The binder, a 73-residue miniprotein, lays two helices across a surface of helices, strands and loops that includes the target's C-terminal tail. The target is 2-amino-4-hydroxy-6-hydroxymethyldihydropteridine pyrophosphokinase, a folate-pathway enzyme from a Flavobacteriales bacterium.

Target sequence: MYKTVYLGLGTNLGNKLENLKNALDALKLQFGTPLQVSSIYESKPWGFVSSSSFLNLVVSYKIQQKPRQTLKICRSLEKKLGRKEKTKEGYESRIIDIDILIFGNLIVQDDDLKIPHPEIKKRLFVLEPLMEICRDEYIFNEYNIFLTRIKKEEKIKKIRFPELF

Starting binder: MSEEERRRAEKEELKREYFRLEDERNRVHDEYVRVKLESGGDPSDRRRLKRLFREKDRLFQQMDEVWERLQAL

Co-folded model of the target and the binder:
Amino acid sequence: MYKTVYLGLGTNLGNKLENLKNALDALKLQFGTPLQVSSIYESKPWGFVSSSSFLNLVVSYKIQQKPRQTLKICRSLEKKLGRKEKTKEGYESRIIDIDILIFGNLIVQDDDLKIPHPEIKKRLFVLEPLMEICRDEYIFNEYNIFLTRIKKEEKIKKIRFPELF
Amino acid sequence: MSEEERRRAEKEELKREYFRLEDERNRVHDEYVRVKLESGGDPSDRRRLKRLFREKDRLFQQMDEVWERLQAL
């Protein structure tokens, strides 16, 4: 049985647009052609003057994999795509994050896997791209109140993704 | 013009159309959010929100068609 999964992608290191493109290419090999890909959204942590910005997007797929299988795939891709970047202090850092946001109508409350993702309602850089591409009216209506409330207080910059094709 | 050049030109035109539709979809999305924010639950606002959601879905369908043509090139 196919279900629609929404994945959140985020990056704040290296060539950020290239990181997102590489992640989408790898996900396409695993899950096929995406249903929708959001615009890219740029944000900076509150209170930081000189920190690198984050780029985020949300992508959806129609898949047959189960939630645990999907988590394994996402974690494997994060490791494969993120192994090449180190900080100046020698610490390894993540080039790409791939998070499961929503998985059909499933609710999962495991220690290492929570679906819907608990950060959806709290983060504009998740909510904005998710609501941009959500085609399910019930999901859209559930979350859009939180988007509306957060946008009263925060702004986020939309960026075109020329390398999507 | 060679077949290769014709295909590249068509691809670039389809990319421009995709992003034009994306901009339109996003404009409809932004209007939906604005109406929702300002709404007090009035029936006319509910009807407007429903129309905006349907319009957004219609734009998604147009984007799907452009996407399929891009994949075929």

All structures and outcomes here are computed predictions, not measurements. Each step alters the reference, meaning the best design so far. Substitutions are always in the binder, and the residues they contact are the target's.

## Step 1: Positions 15, 56 and 60

Lys15Met/Lys56Leu/Phe60Arg touches both helices. Lys15 rests on Phe165, Lys56 hydrogen-bonds to the backbone of Met131 and Glu132, and Phe60 lies against Gln36, Ile133 and Arg135.

The predicted effect on binding is strongly unfavorable, and no reliable pose emerges. Leucine cannot make the backbone bonds and arginine may repel Arg135, but neither can be blamed alone.

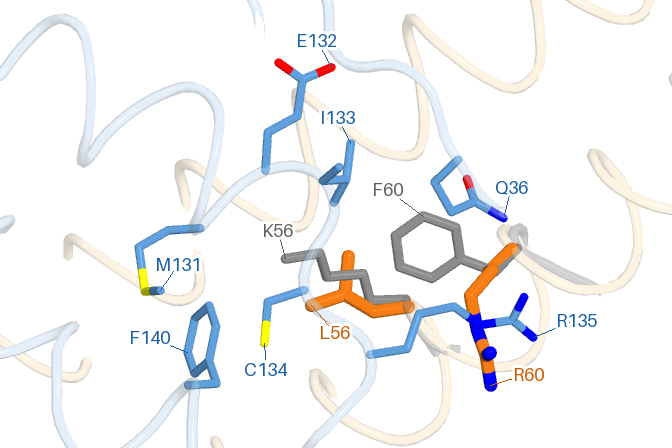
Phe60Arg and Lys56Leu overlaid on the earlier pose, with old side chains gray, new ones orange and target residues, including Met131, Glu132 and Arg135, blue. The close-ups each come from a single predicted structure, whose polar contacts are dashed; the text goes by what most predictions agree on, which may be fewer bonds.

## Step 2: Positions 23 and 25

Asp23Glu/Arg25Phe alters two salt bridges from the first helix, Asp23 to Arg160 and Arg25 to Glu132.

Predicted affinity is badly compromised, and the binder's placement becomes uncertain. Glutamate keeps its charge, so the loss of Glu132's positive partner is the likelier cause.

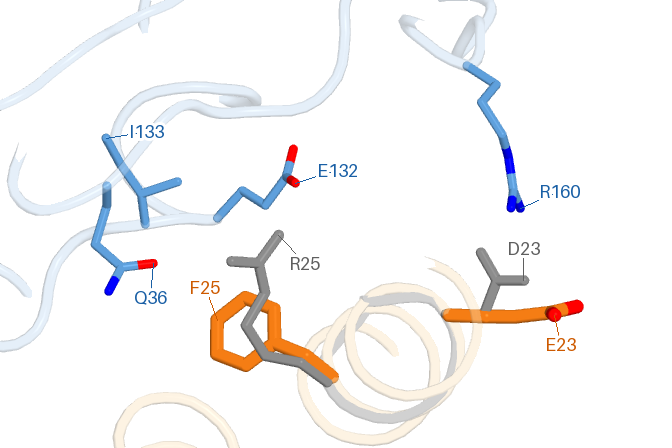
Arg25Phe and Asp23Glu overlaid on the earlier pose, near Glu132 and Arg160.

## Step 3: Positions 53, 56 and 71

Phe53Tyr/Lys56Met/Gln71Val lies along the second helix. Phe53 contacts Glu137 and Phe140, Lys56 bonds to the target backbone, and Gln71 hydrogen-bonds to Lys28.

Here modelled binding falls sharply, leaving no trustworthy pose. Removing hydrogen-bonding groups at both 56 and 71 may be responsible.

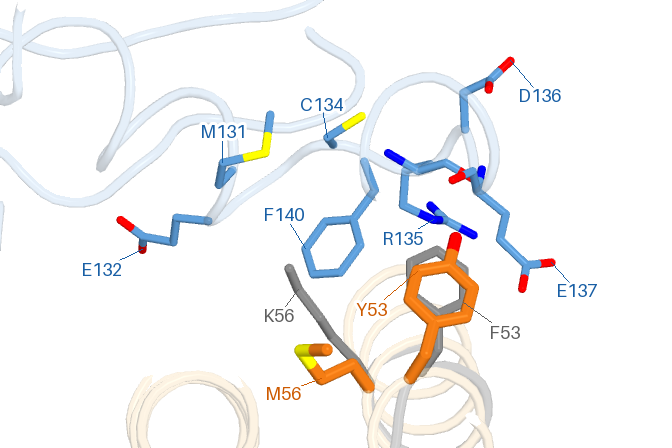
Phe53Tyr and Lys56Met with Met131, Glu132, Glu137 and Phe140.

## Step 4: Position 32

Tyr32Ile replaces a first-helix ring that rests on Phe140.

The computed verdict is weaker binding. Isoleucine still reaches Phe140, and the binder's Val33 and Lys36 join it, while Leu37 loses Lys152. The smaller, branched side chain probably replaces the ring's broad contact poorly.

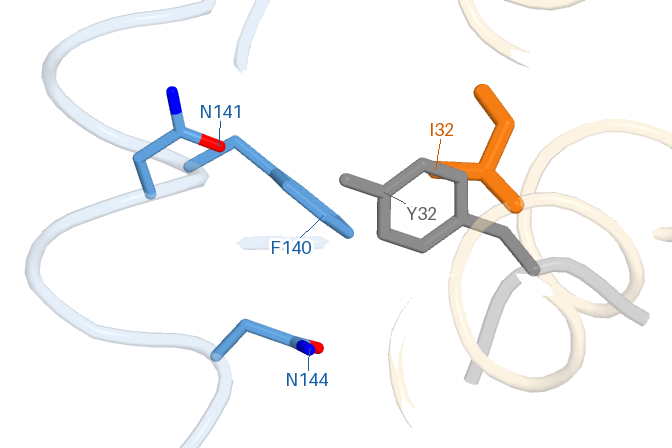
Tyr32Ile beside Phe140, Asn141 and Asn144.

## Step 5: Positions 19 and 57

Phe19Tyr/Asp57Glu makes two conservative changes. Phe19 sits against Arg160 and Phe165, and Asp57 pairs with Arg135.

The predicted effect is favorable, and this becomes the reference. Tyr19 keeps its packing and adds a hydrogen bond to the Phe161 backbone, Glu57 keeps the salt bridge, and the binder's Trp67 gains a bond to the Pro34 backbone. The new hydroxyl plausibly helps, though the pair shares the credit.

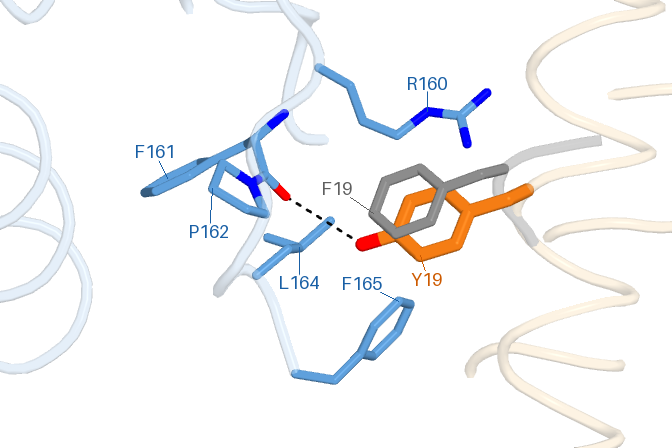
Phe19Tyr with Arg160, Phe161 and Phe165.

## Step 6: Positions 19, 25 and 26

Tyr19Arg/Arg25Phe/Asn26Glu changes Tyr19 at the target's tail, Arg25 paired with Glu132, and Asn26, which only grazes Ser39, Glu132 and Lys158.

Expected affinity is severely compromised, with no dependable pose. Charge may explain it: arginine arrives near Arg160, while Glu132 loses a partner and gains an acidic neighbor.

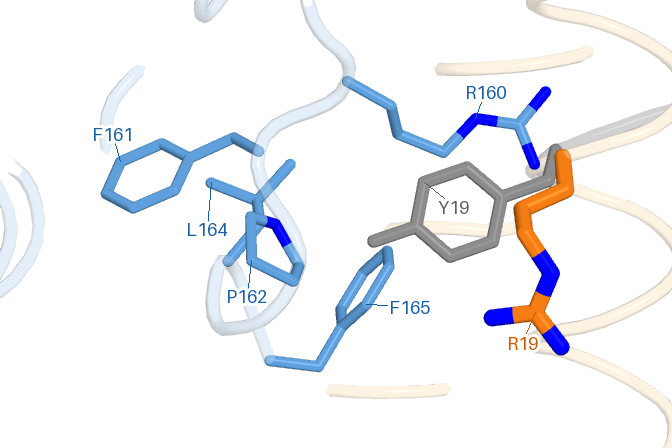
Tyr19Arg overlaid on the earlier pose, near Arg160, Phe161 and Phe165.

## Step 7: Position 37

Leu37Glu puts an acid late in the first helix, where leucine contacts Thr148 and Lys152.

Here predicted binding drops steeply. Glutamate keeps only Thr148, forming no bridge to Lys152, and the binder's Glu57 loses Arg135. The site seems to prefer a nonpolar side chain despite the nearby lysines.

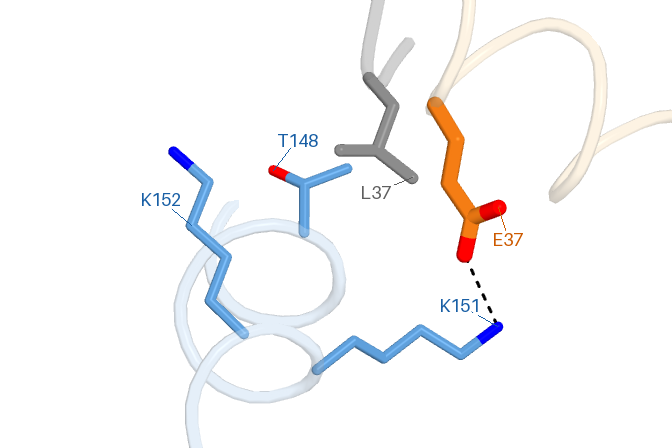
Leu37Glu near Thr148, Lys151 and Lys152.

## Step 8: Positions 19, 29 and 67

Tyr19Asp/His29Asn/Trp67Thr removes three rings. Tyr19 holds the tail, His29 touches Met131, and Trp67 spans Thr33, Pro34, Leu164 and Phe165.

The modelled verdict is worse binding. All three smaller replacements barely reach the target, which suggests that lost packing is the cost.

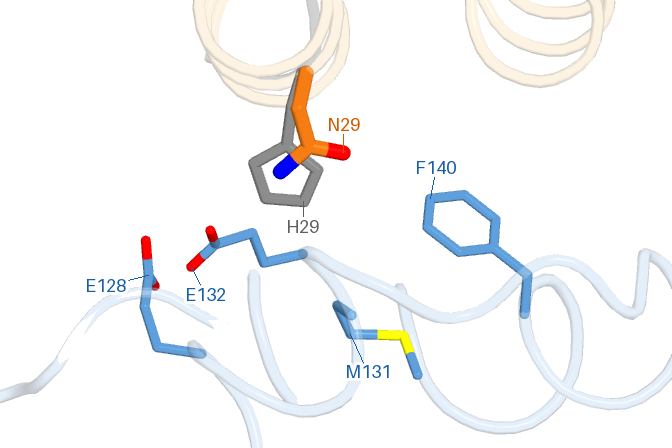
His29Asn with Met131, Glu132 and Phe140.

## Step 9: Position 56

Lys56Arg keeps the charge of a residue that, in the reference, bonds to the Met131 backbone.

The effect on predicted binding is favorable, and Arg56 is carried forward. It hydrogen-bonds to the backbone of Met131, Glu132 and Cys134 and lies against Phe140. Its guanidinium group probably suits this cluster of carbonyls at a helix end, which leucine and methionine could not bond to.

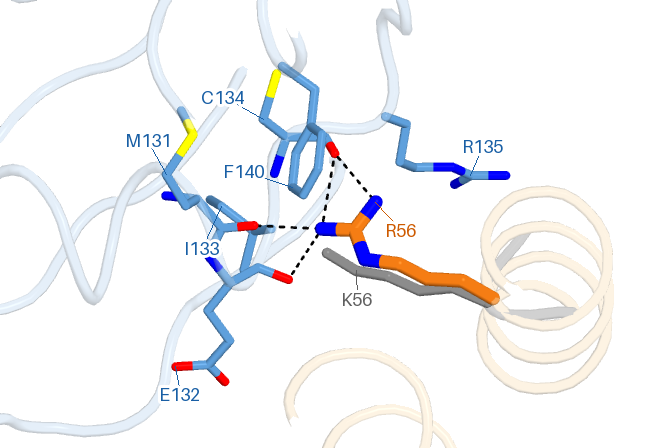
Lys56Arg with Met131, Glu132, Cys134 and Phe140.

## Step 10: Position 60

Phe60Trp enlarges the ring set against Gln36, Ile133 and Arg135.

Computed affinity is heavily compromised, and Phe60 stays. Tryptophan touches the same residues, so the contacts do not explain the loss. The site may simply fit phenylalanine closely.

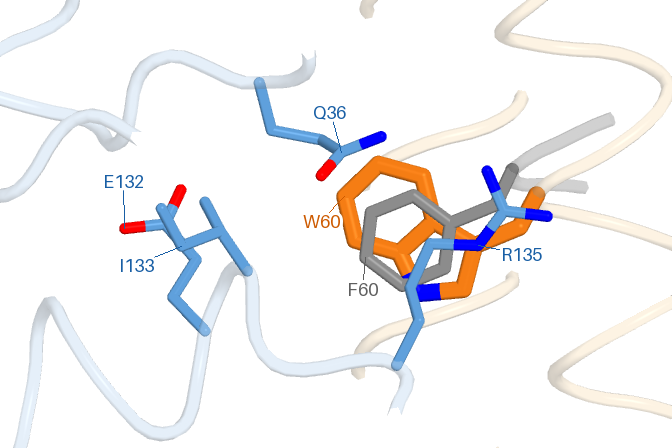
Phe60Trp among Gln36, Ile133 and Arg135.

## Step 11: Positions 22 and 56

Glu22Asp/Arg56Ile shortens an acid lying close to Glu132 and replaces the arginine bonded to the target backbone.

Here expected binding falls sharply, and no pose is convincing. Every nonpolar residue tried at 56 accompanies this result, consistent with a need for hydrogen-bond donors, although none is tested alone.

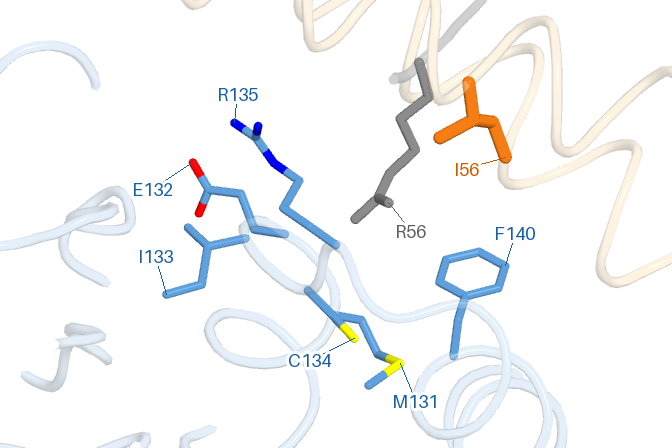
Arg56Ile with Met131, Glu132, Cys134 and Phe140.

## Step 12: Position 67

Trp67Val shrinks the second-helix residue that covers Thr33, Pro34, Leu164 and Phe165.

The predicted verdict is poorer binding. Valine only brushes Thr33, and the binder's Tyr19 loses Arg160 and its bond to Phe161. Like threonine, valine seems too small to bridge the Pro34 loop and the tail.

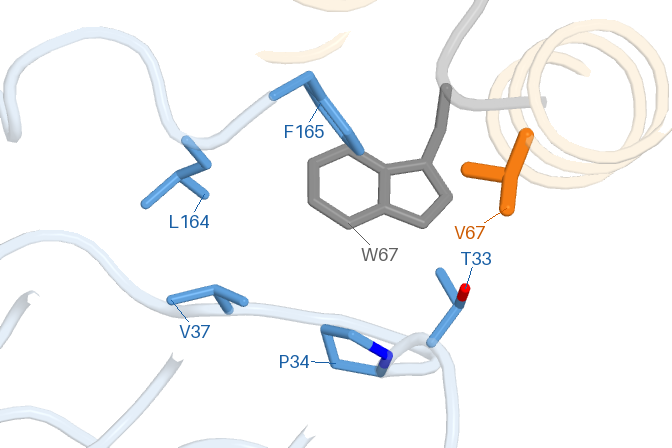
Trp67Val near Thr33, Pro34, Leu164 and Phe165.

## Step 13: Positions 33, 53 and 71

Val33Ile/Phe53Trp/Gln71Glu enlarges two side chains and adds a charge. Val33 skims the helix around Leu147 and Thr148, Phe53 contacts Glu137 and Phe140, and Gln71 now rests on Thr33.

The modelled effect is favorable, and all three enter the reference. Ile33 reaches Phe140, Trp53 adds Arg135 and Asp136 to its contacts, and Glu71 forms a salt bridge with Lys28. The binder's Tyr32 also gains a bond to Glu137. Fuller packing around Phe140 is a plausible reason, but no substitution is isolated.

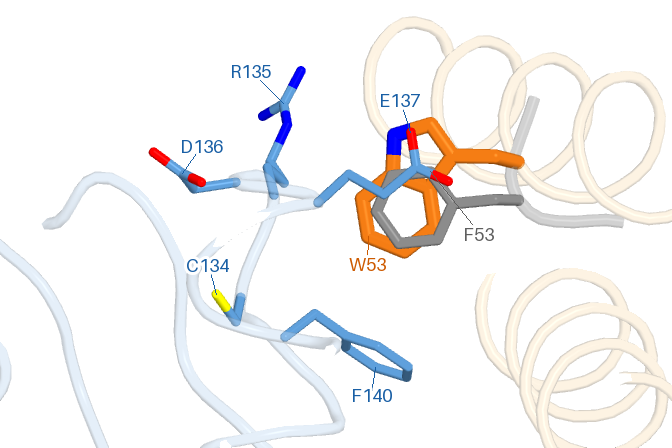
Phe53Trp with Arg135, Asp136, Glu137 and Phe140.

## Step 14: Positions 18 and 60

Tyr18Trp/Phe60Asp changes Tyr18, which lies on Phe165, and Phe60, which covers Gln36, Ile133 and Arg135.

Predicted affinity is greatly compromised. The pose shifts, Trp18 moves to Arg160 and Phe161, and the binder's Lys15 and Tyr19 also leave Phe165. Asp60 pairs with Arg135 but loses Gln36 and Ile133, so the bridge apparently cannot offset the lost packing.

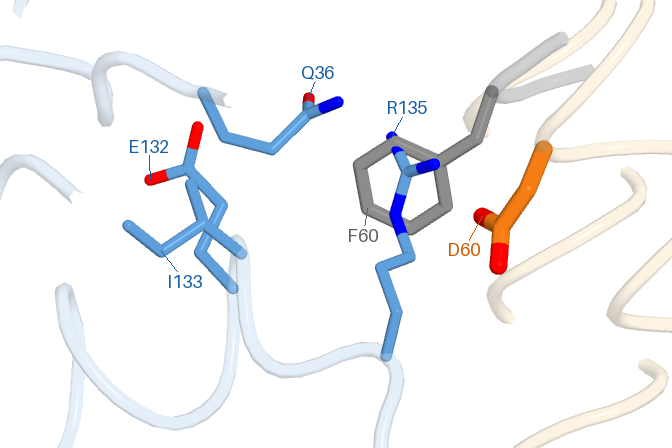
Phe60Asp with Gln36, Ile133 and Arg135.

## Step 15: Positions 22, 29 and 38

Glu22Gln/His29Gln/Glu38Gly alters Glu22 near the like-charged Glu132, His29 on Met131 and Phe140, and Glu38, which has no lasting contact.

Here computed binding holds about steady, and the reference is unchanged. Gln22 hydrogen-bonds to Ser39, Gln29 keeps only Phe140, and Gly38 makes no stable contact. Relieved repulsion may balance lost packing, or each change may matter little.

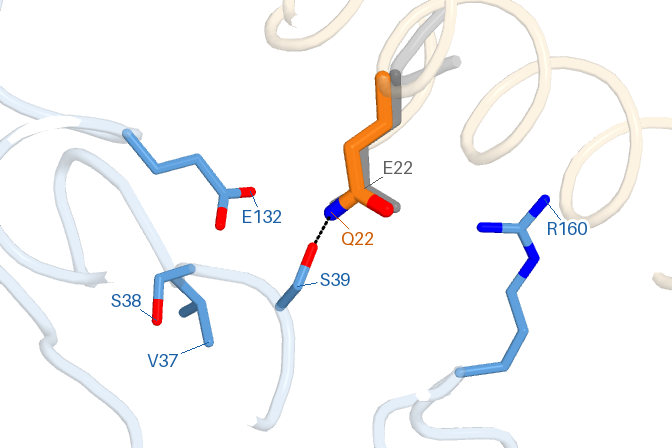
Glu22Gln near Ser39, Glu132 and Arg160.

## Step 16: Positions 32 and 70

Tyr32Pro/Leu70Ala affects both helices. Tyr32 bonds to Glu137 and Asn141 and rests on Phe140, while Leu70 touches Phe165.

The verdict is much weaker predicted binding. Ala70 retains Phe165, but Pro32 makes no lasting contact and the binder's Ile33 loses Phe140. Proline removes the ring, as isoleucine did, and may also distort the helix.

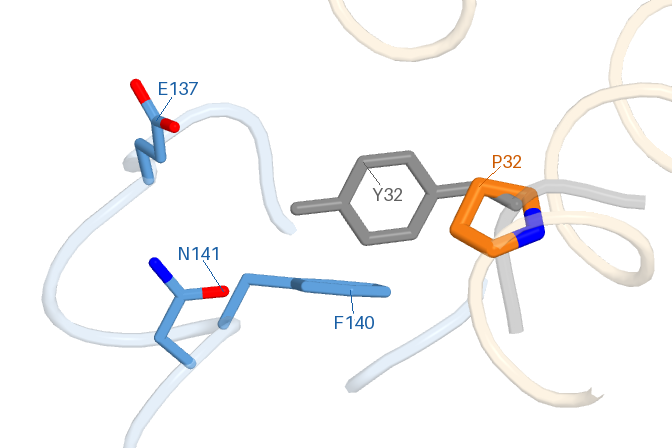
Tyr32Pro with Glu137, Phe140 and Asn141.

## Step 17: Position 71

Glu71Asn removes the charge that pairs with Lys28, near the binder's C-terminus.

The expected effect on binding is essentially nil, and Glu71 stays. Asparagine only grazes Lys28 and Thr33, suggesting that this salt bridge contributes little.

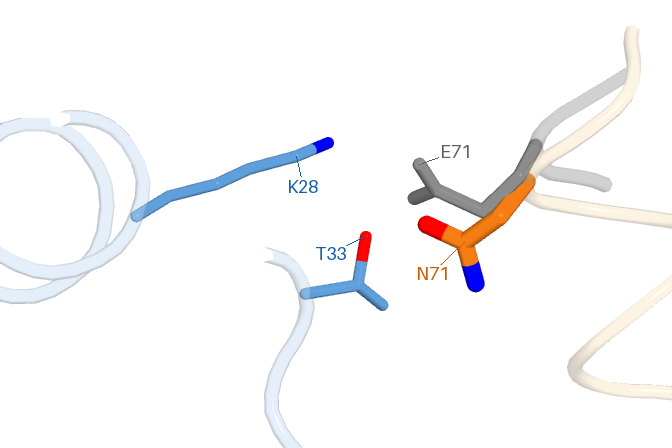
Glu71Asn beside Lys28 and Thr33.

## The resulting design

The best design is that of step 13, carrying Phe19Tyr/Val33Ile/Phe53Trp/Lys56Arg/Asp57Glu/Gln71Glu. Its interface is modelled with confidence, and it is predicted to bind far better than the start.

Final binder: MSEEERRRAEKEELKREYYRLEDERNRVHDEYIRVKLESGGDPSDRRRLKRLWRERERLFQQMDEVWERLEAL

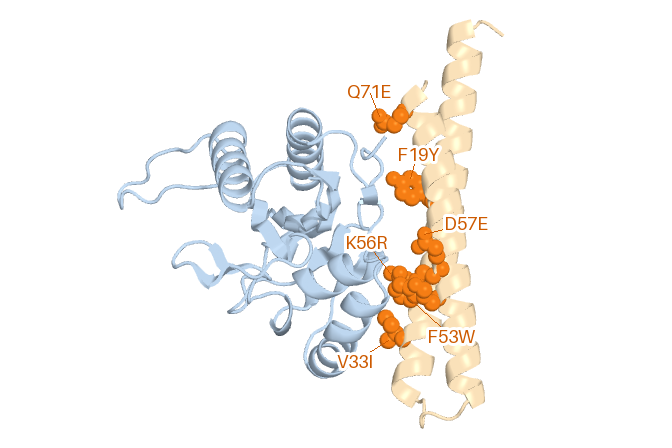
The whole final complex, with the target pale blue, the binder pale orange and side chains that differ from the start as orange spheres.

## What this target wants

Substitutions made singly give the clearest guidance. The predictions favor arginine at binder position 56 for the backbone of the target's Met131, Glu132 and Cys134. They also favor phenylalanine at 60 against Ile133, tryptophan at 67 between Pro34 and the tail, tyrosine at 32 on Phe140, and leucine at 37 against Thr148.

Combined substitutions give weaker support to tyrosine at 19 on the tail, isoleucine at 33 and tryptophan at 53 around Phe140, arginine at 25 for Glu132, and an acid at 57 for Arg135. Positions 22, 29, 38 and 71 tolerate some change.

The predictions argue against nonpolar residues at 56, small ones at 67, an acid at 37, losing the ring at 32, and either extra bulk or charge at 60.